Engineer: The target is barrier-to-autointegration factor: MSSTSQKHRDFVAEPMGEKPVGSLAGIGDVLGRKLEEKGFDKAYVVLGQFLVLRKDEELFREWLKETCGANAKQSRDCSGCLREWCDAFL

The starting nanobody, numbered sequentially along its chain, is: QVQLVETGGGLVQPGGSLRLSCTASGFTDDIGLVTWYRQAPGKQRELVAVIITVIDAENYTDSVRGRFTISRDNTKNMVYLQMNSLKPEDTAVYYCNVNADGSWGQGTQVTVSS

Predicted complex (target, then binder):
């Protein structure tokens, strides 16, 4: 069984509401600020992008790398967090 | 407290059109993400359409692309789903969701039958 961070577990445990983008697994202060500069200040806006990409995790990871400079691990953590959240609440 | 009310459903013949409305009352924040879902009896809820208002991006599930159009009235805090060329397989209860809120409304029934 692969391990997941506490941040991931906390995020998927409840509806995201108005949580900031930095609440997403893989998104710390640096990436969060870059995302905020482009209008992605809330986690739900990033979820929206994931849904626009029809939950295609590979396309989403590439978008995330291009948009805020996420590395491979950060990208996987974020896409996995969003996918699991969607499985639980959508 | 946000309350979502879906309206505009009904019974329509194949090839017909309906326009669904989503009203979010009690909402104090900007509407940044709007999604429409549908659920047919005995099936899982499925995403139909999404719009990210802050970046003006939208998309649709393949089975409705070219037939359904999501839109927003910026002046009225209203979101719409225009459904054209309706088919029997579009029969479902339709739900809207705003900003990935954890609440779901009662939905609005769309029935496409000859």
């Amino acid at each position: 069984m692969s391990s997941t961070s506490q941040k991931h577990r906390d995020f998927v445990a409840e509806p995201m509401g108005e949580k900031p983008v930095g609440s997403l697994a893989g998104i710390g202060d640096v990436l969060g600020r870059k995302l905020e500069e482009k209008g992605f200040d809330k986690a739900y806006v990033v979820l929206g992008q994931f849904l626009v990409l029809r939950k295609d995790e590979e396309l989403f990871r590439e978008w995330l790398k291009e948009t805020c400079g996420a590395n491979a691990k950060q990208s996987r953590d974020c896409s996995g967090c969003l996918r699991e959240w969607c499985d639980a609440f959508l | 407290q946000v309350q979502l009310v879906e309206t505009g459903g009904g019974l329509v013949q194949p090839g017909g059109s309906l326009r669904l409305s989503c009203t979010a009352s009690g909402f104090t924040d900007d509407i940044g993400l709007v999604t429409w879902y549908r659920q047919a009896p005995g099936k899982q809820r499925e995403l139909v359409a999404v719009i990210i208002t802050v970046i003006d991006a939208e998309n649709y599930t393949d089975s409705v692309r070219g037939r359904f159009t999501i839109s927003r009235d910026n002046t009225k805090n209203m979101v719409y789903l225009q459904m054209n060329s309706l088919k029997p397989e579009d029969t479902a209860v339709y739900y809207c969701n705003v900003n990935a809120d954890g609440s779901w409304g009662q939905g609005t029934q769309v029935t496409v039958s000859s």

Analyst: All structures here, and all verdicts on binding, are computed rather than measured.

Engineer: Is valine 50 to tyrosine in the binder's CDR2 something I'd regret ordering?

Analyst: Probably; predicted binding gets far worse. Val50 rests against the target's Leu51 and Val52, whereas the tyrosine mutant has no reliable placement. That hydrophobic spot may be too tight for a ring.

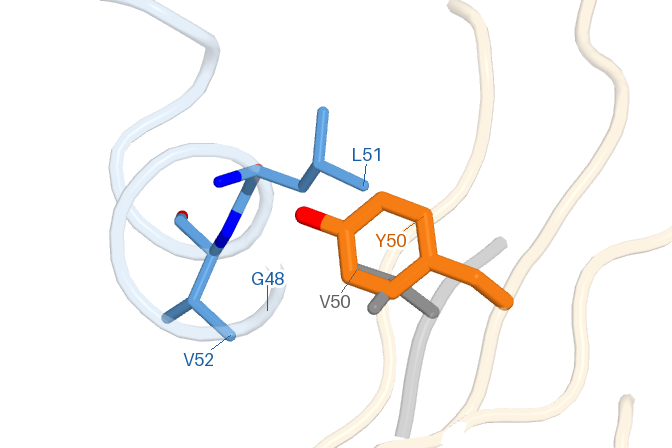
Valine 50 to tyrosine beside target Gly48, Leu51 and Val52, with the old side chain gray, the new one orange and target residues blue. Dashes in these pictures mark polar contacts in a single prediction; only those that persist from model to model count as bonds in the text.

Engineer: Evaluate isoleucine 52 to leucine, also in CDR2: better, worse or equivalent?

Analyst: A better binder, as predicted, so it carries forward. Leucine keeps isoleucine's contacts with target Gly48 and Gln49, trading Val52 for Val45. The binder's Val54 also gains target Gly39 and Phe40, and its Ala57 picks up target Val52. The whole loop may be settling more comfortably.

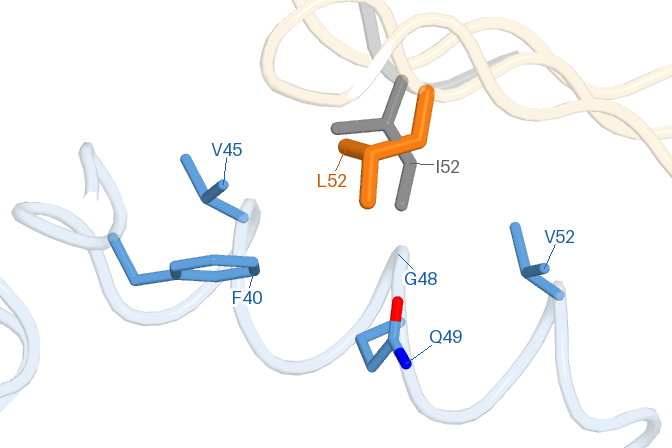
Isoleucine 52 to leucine among target Phe40, Val45, Gly48, Gln49 and Val52.

Engineer: Pick the word for binding with leucine 33 to tryptophan in CDR1: stronger or weaker?

Analyst: Much weaker, the prediction says. Leu33 lies on the target's Tyr44 and Gly48, and with tryptophan no dependable complex emerges. Glycine's lack of a side chain leaves room on that helix, but perhaps too little for an indole.

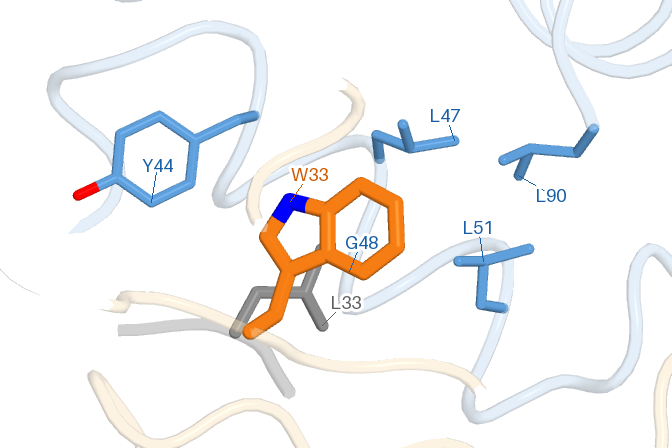
Leucine 33 to tryptophan near target Tyr44, Leu47, Gly48, Leu51 and Leu90.

Engineer: Were the binder to carry isoleucine 55 to asparagine in CDR2, how would it fare?

Analyst: Likely better, and it becomes the best design so far. Isoleucine leans on target Phe40; asparagine instead hydrogen-bonds to target Gln49. Amides can both donate and accept hydrogen bonds, so a polar residue plausibly suits this spot.

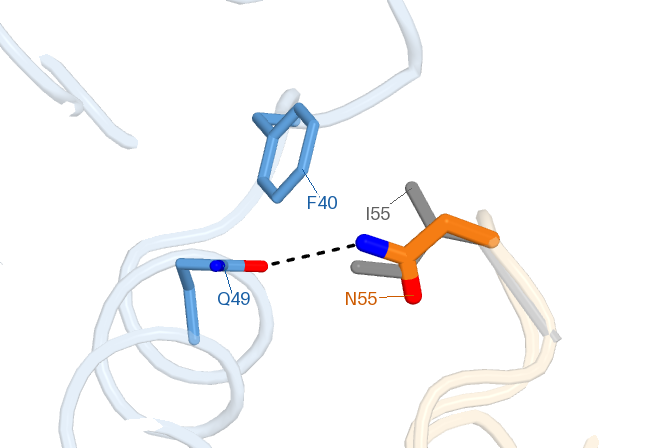
Isoleucine 55 to asparagine with target Phe40 and Gln49.

Engineer: Gain, loss or no change from leucine 33 to threonine?

Analyst: A large predicted loss. Where leucine covers target Tyr44 and Gly48, threonine yields no trustworthy binding arrangement. It is probably too short and polar to replace that packing.

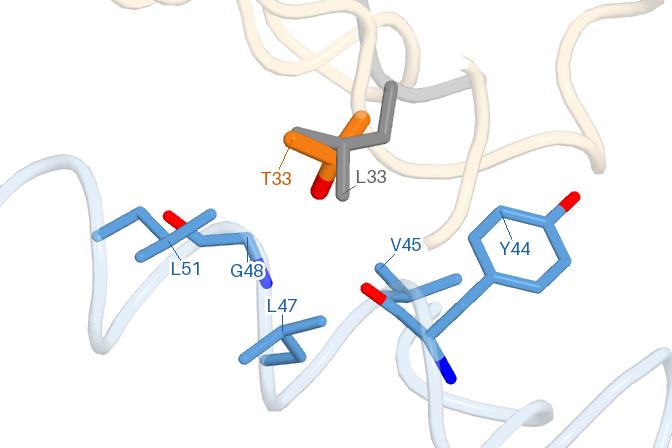
Leucine 33 to threonine, laid onto the earlier design's pose, near target Tyr44, Val45, Leu47, Gly48 and Leu51.

Engineer: Would I regret ordering asparagine 99 to leucine in CDR3?

Analyst: Probably; modelled binding gets worse. Asn99 packs against and hydrogen-bonds to target Tyr44. Leucine turns to target Leu47 and Leu90, while the binder's Ala100 gains a backbone hydrogen bond with target Gly17. These apparently fail to make up for letting go of the tyrosine.

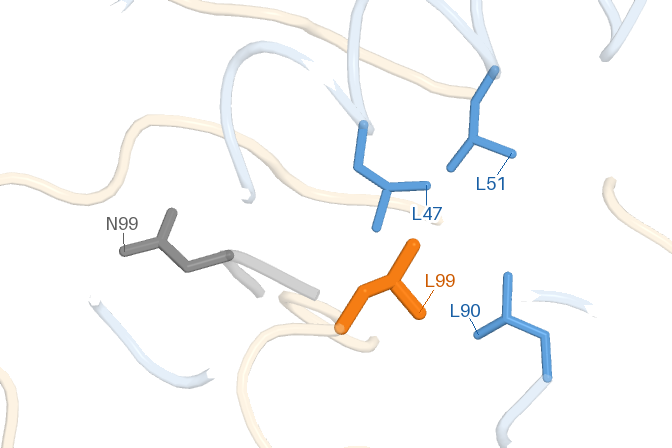
Asparagine 99 to leucine, with the old binder laid onto the new pose, near target Leu47, Leu51 and Leu90.

Engineer: How do you rate threonine 28 to isoleucine in CDR1?

Analyst: Equivalent in the prediction, so threonine stays. Neither side chain keeps in contact with the target, leaving the added hydrophobic surface nothing to bind.

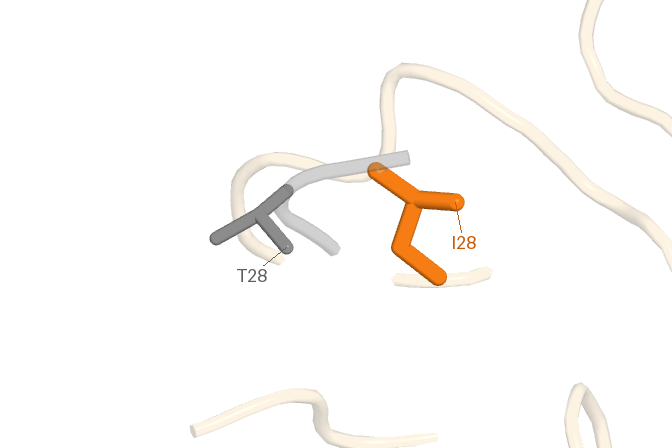
Threonine 28 to isoleucine, with the old binder laid onto the new pose and no target residue close enough to draw.

Engineer: Stronger or weaker with aspartate 29 to glutamate, next door?

Analyst: Neither; predicted binding is about equal, and aspartate stays. The longer glutamate forms a salt bridge with target Lys42 but, like aspartate, sits near the negatively charged target Glu18. Lingering repulsion or competition from water may limit what the bridge is worth.

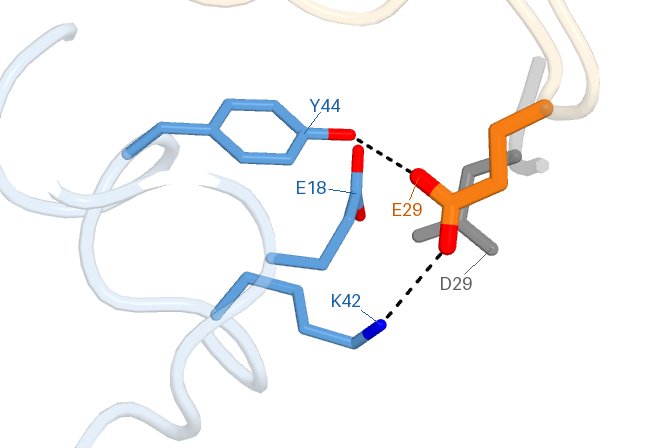
Aspartate 29 to glutamate near target Glu18, Lys42 and Tyr44.

Engineer: How would a mutant with valine 54 to phenylalanine in CDR2 compare?

Analyst: Likely on par with the best design so far, which keeps valine. Both touch target Gly39, Phe40 and Val45, but the mutant loses the hydrogen bond from binder Asn55 to target Gln49. There seems to be room for a ring, without net benefit.

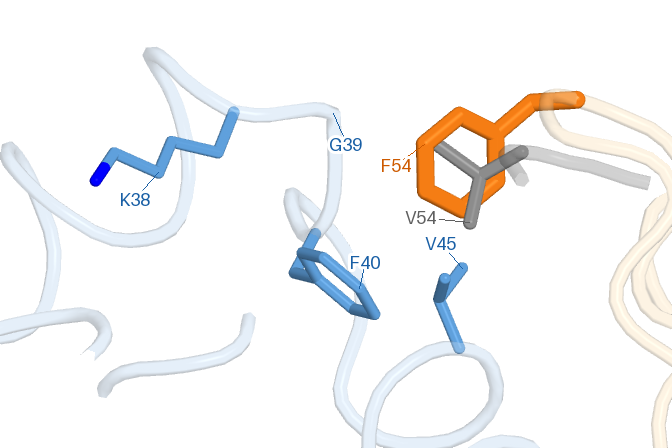
Valine 54 to phenylalanine beside target Lys38, Gly39, Phe40 and Val45.

Engineer: Gain, loss or no change from leucine 52 to valine?

Analyst: No real change is predicted, and leucine stays. Valine retains target Gly48 while giving up Val45 and Gln49, so those contacts look dispensable. The contacts don't explain why valine matches leucine when isoleucine falls short.

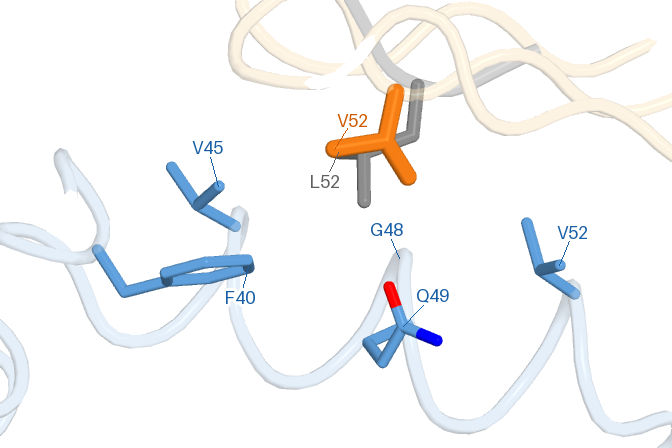
Leucine 52 to valine among target Phe40, Val45, Gly48, Gln49 and Val52.

Engineer: Is leucine 52 to tyrosine an order I'd regret?

Analyst: Probably; computed binding gets far worse. Tyrosine keeps leucine's partners, adds target Phe40 and Val52, and hydrogen-bonds to target Gln49. Binder Leu33 also reaches target Leu47, but binder Asn55 loses its bond to Gln49. That bond also disappears harmlessly with phenylalanine at 54, so crowding by the ring is a likelier cause. More contacts need not mean a better fit.

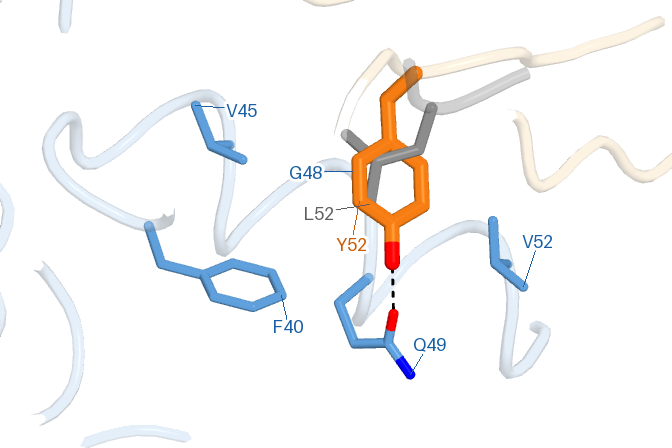
Leucine 52 to tyrosine among target Phe40, Val45, Gly48, Gln49 and Val52.

Engineer: Evaluate leucine 52 to threonine: better, worse or equivalent?

Analyst: A worse binder, by prediction. Leucine's packing on target Val45, Gly48 and Gln49 gives way to faint contact with Gln49 and Val52. Threonine is about the size of the tolerated valine, which suggests its hydroxyl is the problem.

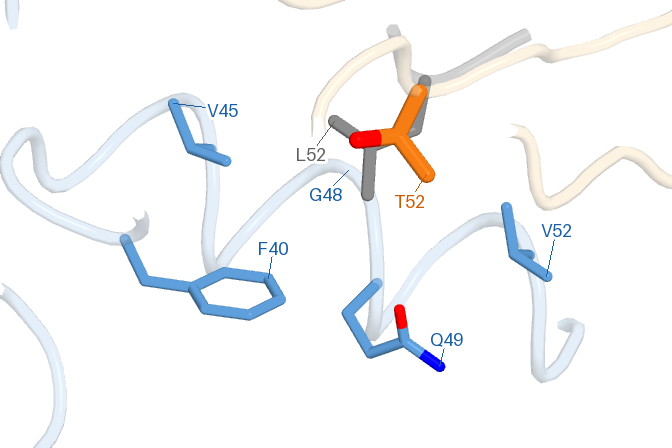
Leucine 52 to threonine among target Phe40, Val45, Gly48, Gln49 and Val52.

Engineer: Stronger or weaker for threonine 28 to histidine?

Analyst: Neither; modelled binding is about equal, so the mutation isn't kept. Histidine, like threonine, finds no lasting partner on the target. This position appears to lie outside the interface.

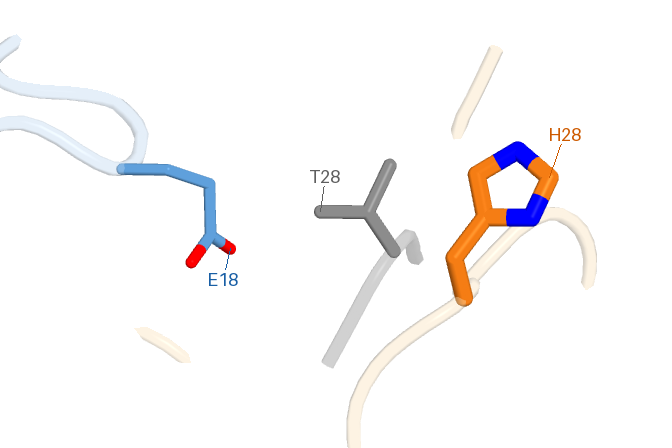
Threonine 28 to histidine with target Glu18.

Engineer: Were the binder to carry valine 50 to tryptophan, how would it fare?

Analyst: Likely far worse than the best design so far. Valine's fit against target Leu51 and Val52 is replaced by an uncertain placement, as with tyrosine. Both results point to a space too small for large aromatics.

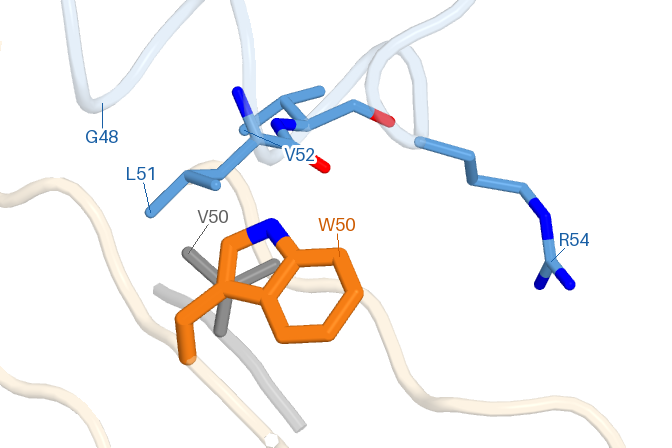
Valine 50 to tryptophan near target Gly48, Leu51, Val52 and Arg54.

Engineer: Gain, loss or no change from leucine 33 to serine?

Analyst: A large loss is expected. Serine only grazes target Tyr44 and Gly48, which leucine covers. Binder Asn99 also loses its hydrogen bond to Tyr44, although binder Ala100 gains contact with target Leu47. Alongside tryptophan and threonine, this suggests the site needs a medium-sized hydrophobic side chain.

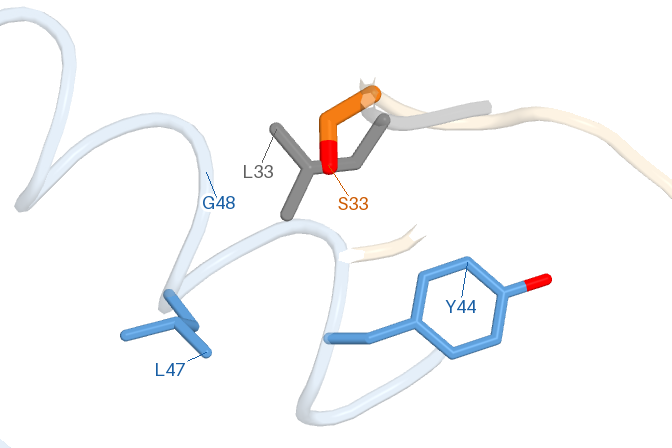
Leucine 33 to serine near target Tyr44, Leu47 and Gly48.

Engineer: Would I regret aspartate 30 to tyrosine in CDR1?

Analyst: Not really; predicted binding is essentially unchanged, and aspartate stays. Either residue just brushes target Tyr44, so the new ring seems to find no useful stacking.

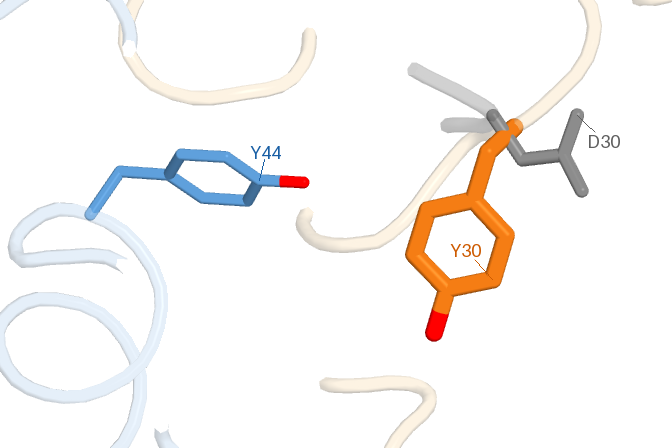
Aspartate 30 to tyrosine beside target Tyr44.

Engineer: Evaluate glycine 32 to asparagine in CDR1 together with glycine 102 to lysine in CDR3.

Analyst: A better binder in the prediction, and both carry forward. Gly32 hardly meets target Tyr44, whereas asparagine packs against it and makes a hydrogen bond. Gly102 has no stable contact, whereas lysine rests on target Pro15, presumably through its hydrocarbon stem. Since they arrive together, neither can take the credit alone.

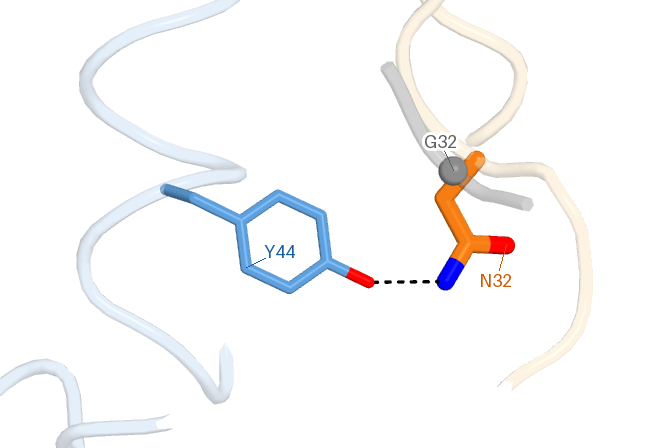
Glycine 32 to asparagine beside target Tyr44.

Engineer: Which design comes out best overall?

Analyst: The one combining isoleucine 52 to leucine, isoleucine 55 to asparagine, glycine 32 to asparagine and glycine 102 to lysine. It is predicted to bind far better than the start, with a confidently modelled interface: QVQLVETGGGLVQPGGSLRLSCTASGFTDDINLVTWYRQAPGKQRELVAVILTVNDAENYTDSVRGRFTISRDNTKNMVYLQMNSLKPEDTAVYYCNVNADKSWGQGTQVTVSS

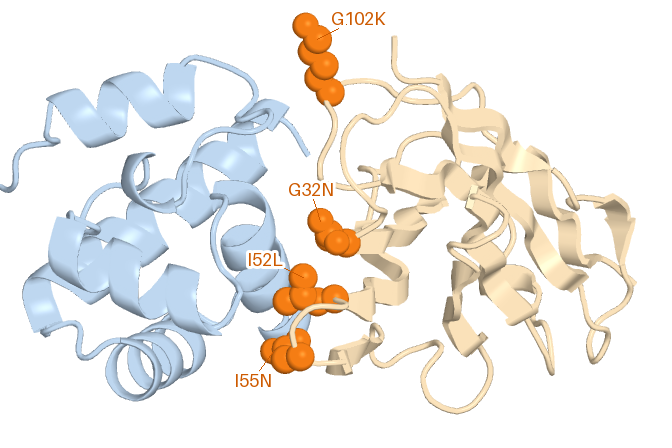
The final complex, with the target pale blue, the binder pale orange and side chains that differ from the start as orange spheres.

Engineer: What does this target want from a binder?

Analyst: The predictions favor compact hydrophobic side chains against the helical stretch from target Tyr44 to Val52. That means binder Leu33 over Tyr44 and Gly48, Val50 against Leu51 and Val52, and leucine or valine at 52 over Gly48. Binder position 54 accepts valine or phenylalanine.

Around that core they favor asparagines: binder Asn55 facing target Gln49, and Asn99 facing target Tyr44. Asn32, also at Tyr44, is supported only as a pair with Lys102. The framework adds contacts whose value is untested, including binder Tyr37 on target Leu90, binder Leu47 on target Leu51, and a salt bridge from binder Asp62 to target Arg54.

The predictions argue against large aromatics at binder positions 33, 50 and 52, small polar residues at 33 and 52, and leucine at 99. The mutations tried at 28, 29 and 30 make little predicted difference.